# Designing an antibody Fv against the S23 ribosomal protein

The target is the S23 ribosomal protein from Bacteroidota.

Target sequence: MRDFKKYDIWQLRHSFTLEIYKITSLFPKEELYGLTSQIRRACSSIPTNISEGCGRNSDKEFNQFLNIALGSANETEYLLILAKDLQYLNNEIAEKQIEKINSIKSKIYKLKQVLV

Starting Fv, numbered sequentially along each chain: VH: EVQLVESGGGLVQPGGSLRLSCAASGFTLNGFYMNWVRQAPGKGLEWVGEIIKPDDVITTHYAESVKGRFTISRDDSKNSLYLQMNSLKTEDTAVYYCAREYVGSYRYTSESDYEAPWGQGTTVTVSS VL: DIVMTQTPLSLSVTPGQPASISCKSSQSLRTYDGRNSLNWVLQKPGQSPQRLIYEASNRDSGVPDRFSGSGSGTDFTLKISRVEAEDVGVYYCMQNYRGTTFGQGTKLEIK

Every structure and outcome described here is computed, and none has been measured.

## CDR-H2, CDR-L1 and neighboring loops

The first candidate, heavy P54A, scores above the starting design. The starting Fv cannot be placed reliably on the target, whereas the new alanine in CDR-H2 rests against target L32 and Y33. Proline restricts the backbone, so its removal may let the loop settle onto these hydrophobic side chains, although there are no earlier contacts to compare. This candidate becomes the incumbent, the best design so far, on which the next is built.

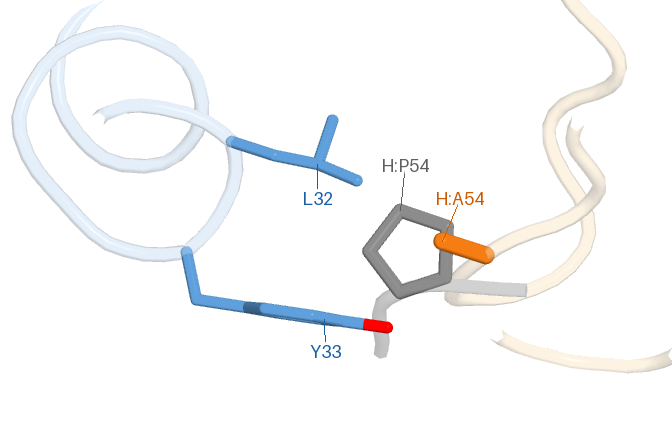
Heavy P54A is shown beside target L32 and Y33, with the old side chain in gray, the new one in orange and the target residues in blue. Dashes in these pictures mark polar contacts in a single prediction; a bond that most other predictions lack is treated as absent in the text.

Heavy V103E + light Y32H + light N96E is disfavored by the calculation. In the incumbent, heavy V103 lies against target K29 and E30, light Y32 grazes target E30 and Y88, and light N96 just reaches target K29. The candidate has no dependable placement. New carboxylates near target E30 could be repelled, but no single replacement can be blamed, and none is kept.

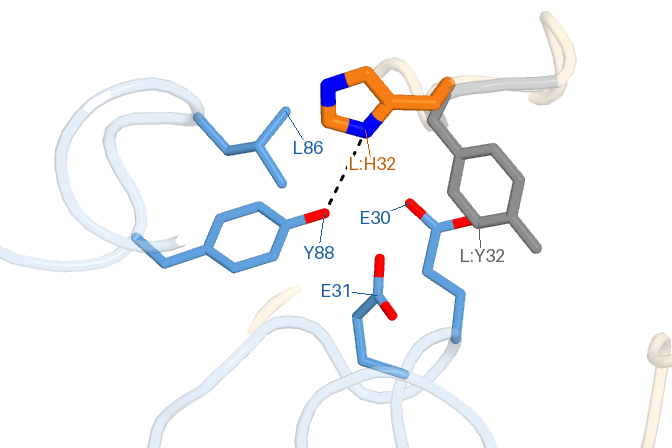
Light Y32H is shown with target E30, E31, L86 and Y88.

Light Y32R brings a predicted gain. Where the CDR-L1 tyrosine only skims target E30 and Y88, arginine lies along target E31 and forms a salt bridge with it. A long, positively charged side chain appears to suit this acidic stretch better than a loosely engaged ring. The replacement is carried forward.

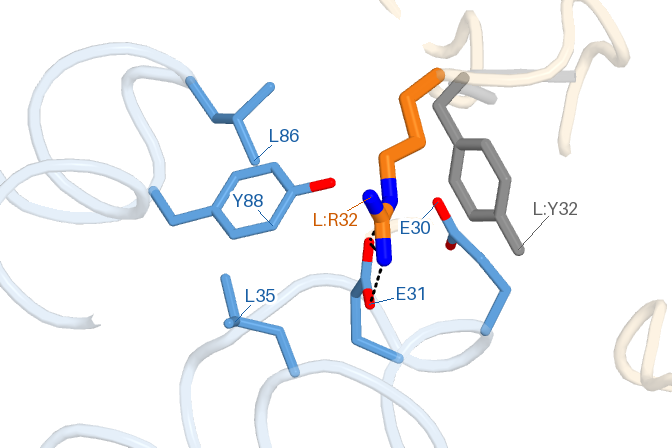
Light Y32R appears among target E30, E31, L35, L86 and Y88.

Heavy D55P scores about level with the incumbent. The CDR-H2 aspartate brushes target Y33 and S37, while proline retains only the faint contact with target Y33, and neighboring heavy A54 loses its packing against target L32. Position 55 seems to contribute little at this stage, and the aspartate stays.

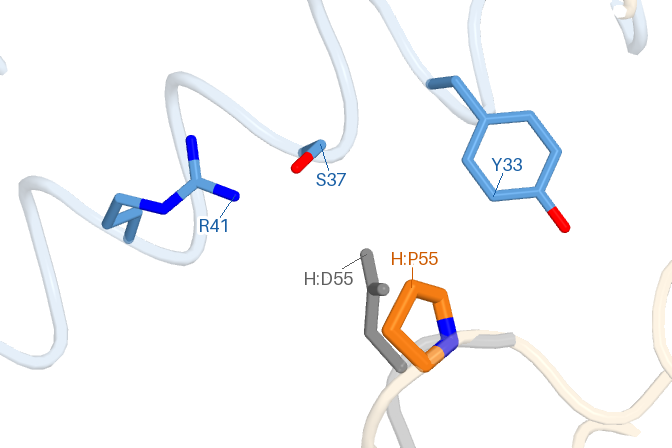
Heavy D55P is drawn with target Y33, S37 and R41.

## CDR-L3, CDR-H3 and their surroundings

Light T100A gives a predicted loss and is set aside. The CDR-L3 threonine forms a hydrogen bond with target K29, whereas alanine, lacking a hydroxyl, makes no lasting contact. Heavy E101 also stops packing against that lysine, and light E55 comes close to the like charge of target E30. The loss may reflect these wider shifts as well as the missing bond.

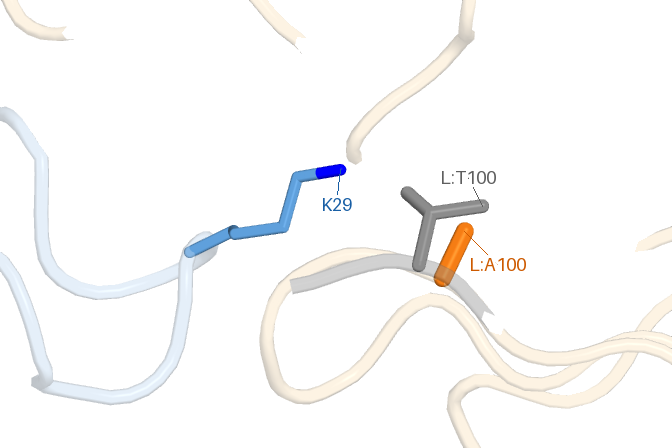
Light T100A is shown next to target K29.

The calculation favors heavy I52V + heavy E101V + heavy Y106R. The shorter valine at position 52 reduces close contact with target L32 to a graze, while heavy Y33 now settles against that leucine. In CDR-H3, valine 101 gives up the glutamate's salt bridge to target K29 but still lies against the lysine, and arginine 106 meets target Y33 as the tyrosine did. The hydrogen bond from light T100 to target K29 also disappears, so it is evidently dispensable in this setting. Better nonpolar packing may outweigh the lost polar contacts, but the credit cannot be divided. All three replacements enter the incumbent.

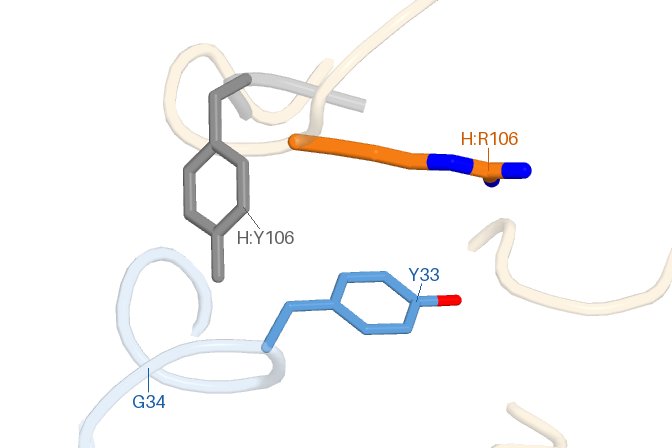
Heavy Y106R is shown with target Y33 and G34.

Heavy G31R + light R32L + light R98K scores far below the incumbent. Heavy G31 skims target L32 and Y33, and arginine there skims only the latter. Leucine at light 32 keeps the contact with target L86 but loses both packing and salt bridge to target E31. Lysine at light 98 stays against target P28 without the arginine's hydrogen bond to the backbone of target Q87. Light D33 also ends up near the like-charged target E30. The light chain's poorer polar pairing is a plausible cause, though the replacements are not tested separately, and all are discarded.

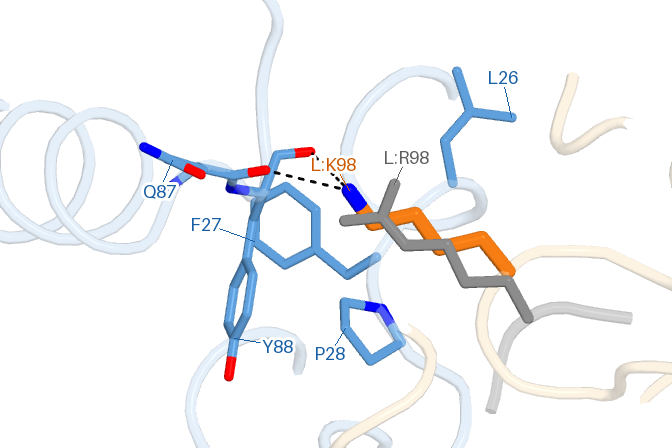
Light R98K appears with target L26, F27, P28, Q87 and Y88.

Light G99L is favored by the calculation and is retained. Glycine at this CDR-L3 position just reaches target K29, and leucine adds an equally faint contact with target L26. Meanwhile light R32 loses its packing against target E31, though the salt bridge remains. These contacts do not readily explain the gain; replacing a flexible glycine may steady the loop.

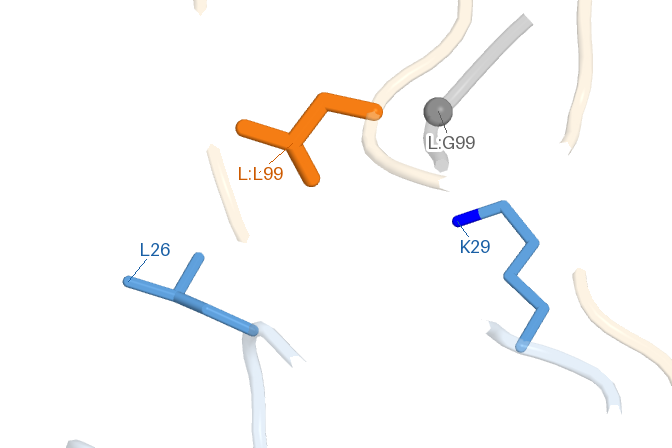
Light G99L is drawn beside target L26 and K29.

## The loops facing target K29 to Y33

Light R35K leaves the prediction essentially unchanged. The CDR-L1 arginine forms a salt bridge with target E30, while lysine, despite its equal charge, holds no steady contact. That bridge seems to add little, as is common for ion pairs that compete with water. The incumbent keeps its arginine.

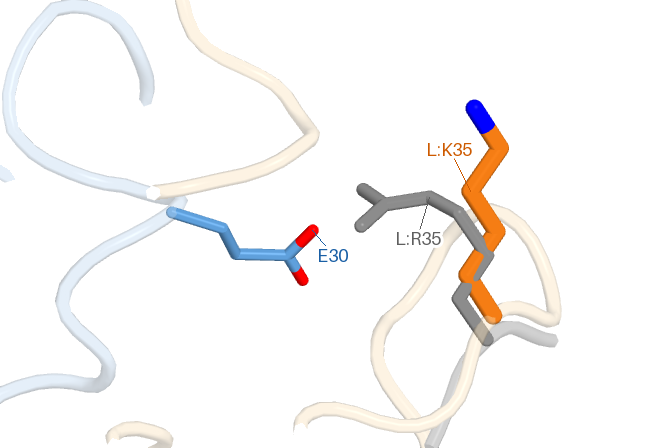
Light R35K is shown with target E30.

Heavy Y33F yields neither a predicted gain nor a loss. In CDR-H1, phenylalanine lies against target K29 and L32 just as tyrosine does, suggesting that the ring does the work and the hydroxyl is optional. Tyrosine remains in the incumbent.

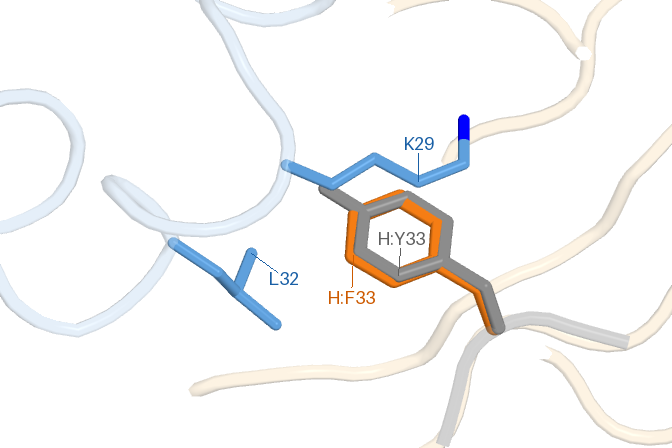
Heavy Y33F appears beside target K29 and L32.

Heavy A54I scores below the incumbent. Alanine fits against both target L32 and Y33, but isoleucine engages only the leucine, and across the interface light R98 loses its hydrogen bond to the backbone of target Q87. The bulkier, β-branched side chain may shift how the whole Fv sits, so that added hydrophobic surface brings no benefit. Alanine is kept.

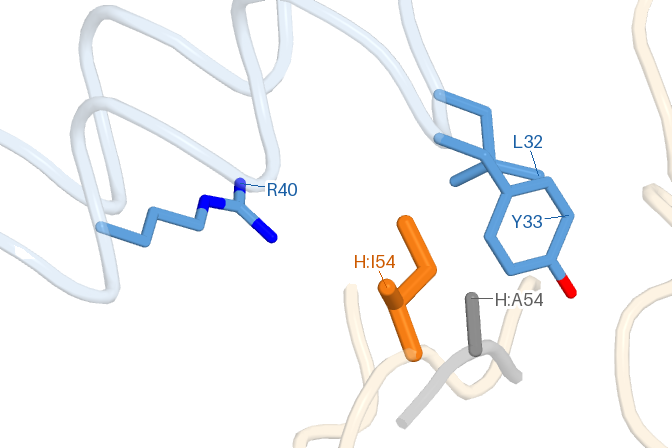
Heavy A54I is drawn with target L32, Y33 and R40.

Heavy Y33E produces a large predicted loss. Glutamate stays against target K29 and adds a salt bridge to it, but abandons the ring's contact with target L32. Packing also lapses between heavy A54 and target Y33, and between heavy V101 and target K29. Heavy S105 newly meets target E30 and hydrogen-bonds to its backbone. The new polar contacts apparently cannot make up for the lost nonpolar ones, and the incumbent stands.

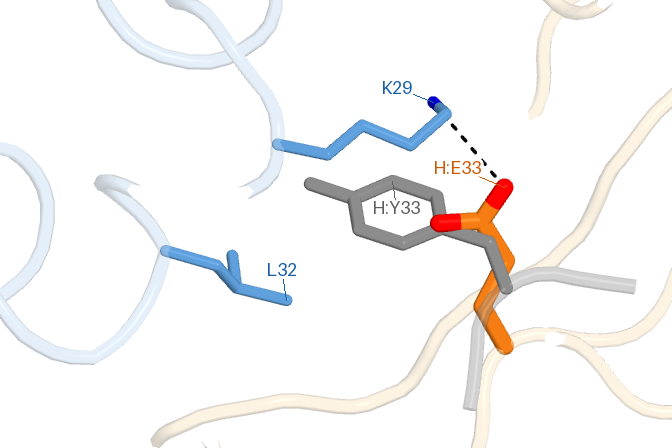
Heavy Y33E is shown with target K29 and L32.

Heavy R107M scores on a par with the incumbent and is not adopted. The CDR-H3 arginine leans on target Y33, while methionine finds no stable partner. This contact seems expendable, perhaps because heavy A54 also covers that tyrosine.

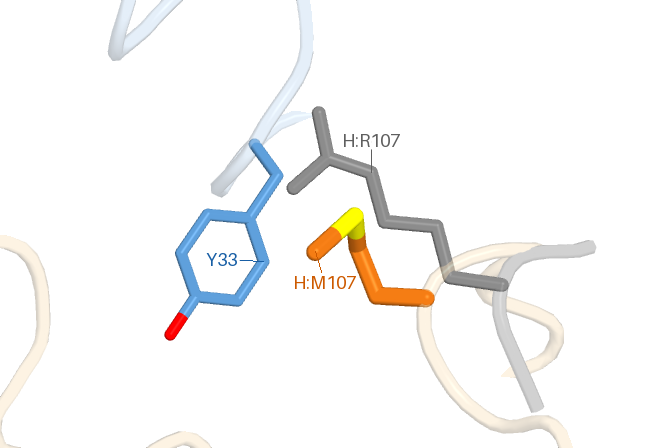
Heavy R107M appears next to target Y33.

Heavy E50P is strongly disfavored by the calculation. The CDR-H2 glutamate forms a salt bridge with target K29, and with proline the Fv can no longer be positioned with confidence. Proline removes the charge and also a backbone hydrogen-bond donor, so the cause could be the lost bridge, a distorted strand or both. Glutamate stays.

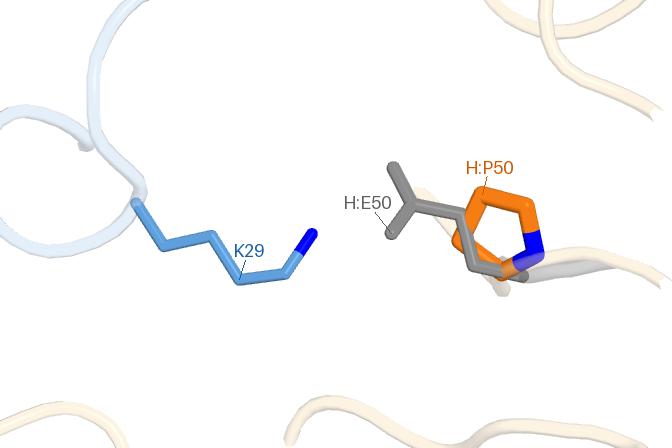
Heavy E50P, laid onto the earlier design's pose, is shown with target K29.

## CDR-L3 and the heavy-chain contacts with target L32

Heavy A54F + light D33Y + light N96R results in a predicted loss. Each new side chain makes more contact than the old. Phenylalanine adds target S37 to the alanine's partners, target L32 and Y33; tyrosine lies against target E30 and E31, where aspartate has no steady partner; and arginine presses on target K29, which asparagine only grazes. Heavy Y108 also meets target Y33, and light T31 hydrogen-bonds to target E30.

Against this, heavy V103 loses its packing with target E30, and light R98 releases both target P28 and the backbone of target Q87. The added bulk may displace contacts worth more than those it creates, although the responsible replacement is unknown. None is carried forward.

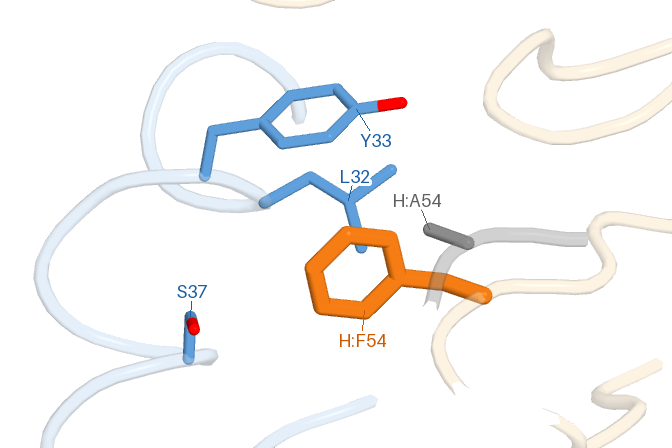
Heavy A54F is drawn with target L32, Y33 and S37.

The calculation disfavors light Y97E. The main-chain hydrogen bond between this CDR-L3 residue and target K29 survives, but the ring's packing against target P28 is gone, and the new carboxylate sits near target E30. Heavy V101 also loses its hold on target K29. Aromatic rings pair well with proline, so exchanging that contact for charge repulsion probably accounts for the loss. Tyrosine is retained.

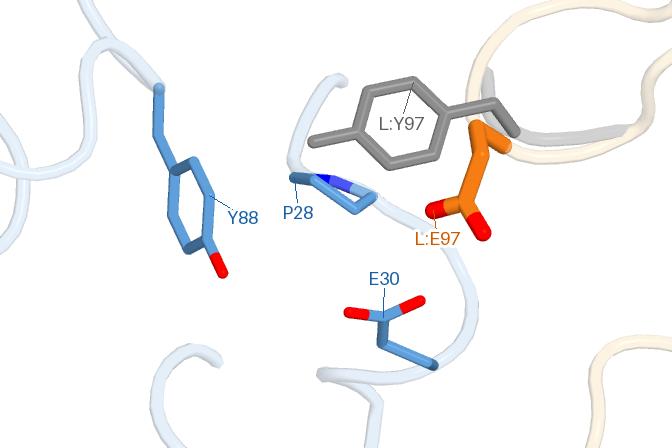
Light Y97E appears with target P28, E30 and Y88.

Heavy Y33N scores far below the incumbent and is dropped. Asparagine only brushes target K29 and misses target L32, both of which the tyrosine covers. Hydrogen bonds appear from the backbone of heavy G31 to target Y33, and from heavy S105 to the backbone of target E30, a residue it also rests against. Those from heavy H61 to target S25 and from light R98 to the backbone of target Q87 vanish. Since neutral asparagine and charged glutamate both cause large losses while phenylalanine does not, the missing ring is the likeliest common cause.

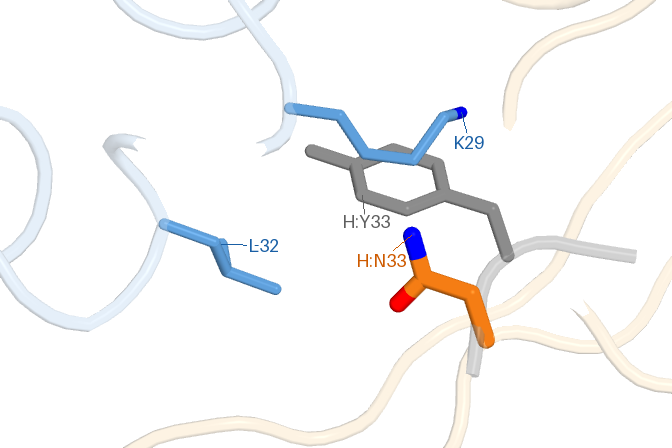
Heavy Y33N is shown beside target K29 and L32.

## The interface as a whole

The best design is the incumbent carrying heavy I52V + heavy P54A + heavy E101V + heavy Y106R + light Y32R + light G99L. It scores far above the starting design, and its interface is predicted with moderate confidence.

Final sequence: VH: EVQLVESGGGLVQPGGSLRLSCAASGFTLNGFYMNWVRQAPGKGLEWVGEIVKADDVITTHYAESVKGRFTISRDDSKNSLYLQMNSLKTEDTAVYYCARVYVGSRRYTSESDYEAPWGQGTTVTVSS VL: DIVMTQTPLSLSVTPGQPASISCKSSQSLRTRDGRNSLNWVLQKPGQSPQRLIYEASNRDSGVPDRFSGSGSGTDFTLKISRVEAEDVGVYYCMQNYRLTTFGQGTKLEIK

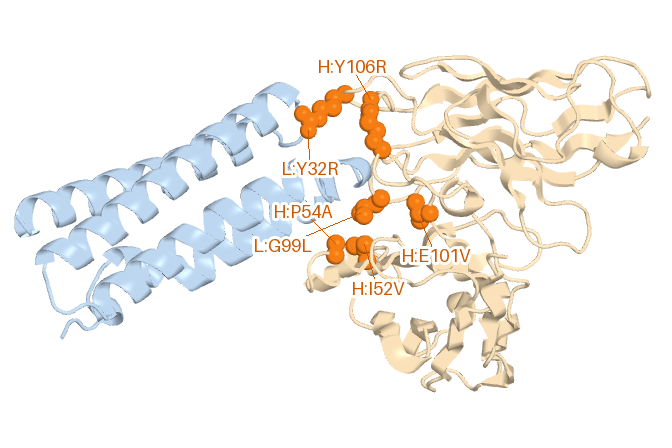
The whole final complex is shown with the target in pale blue, the binder in pale orange and the side chains that differ from the start as orange spheres.

The predictions favor a binder that surrounds target K29 and covers target L32. An aromatic ring at heavy 33, either tyrosine or phenylalanine, serves both purposes and is the best-supported requirement. Heavy E50 supplies a countercharge to the lysine, while heavy V101 and V103 offer it nonpolar surface, although neither valine is tested alone. Beside target L32 and Y33, a small alanine at heavy 54 is preferred to proline or isoleucine. Heavy D55, V57 and H61 extend the modelled interface to target S37, Y21 and S25 respectively, but their importance is not established.

On the light chain, the predictions favor arginine at 32 opposite target E31, tyrosine at 97 against target P28, and leucine over glycine at 99. Arginine at light 98 hydrogen-bonds to the backbone of target L26 and Q87, and every candidate that loses the latter bond scores lower, though always with other changes. Light 35 and heavy 107 appear more tolerant.

What the predictions disfavor is exchanging the rings at heavy 33 or light 97 for smaller polar side chains, bringing acidic groups close to target E30, placing proline at heavy 50, or crowding heavy 54. A new salt bridge or a larger side chain is not expected to improve binding when it costs the packing around target P28, K29 and L32.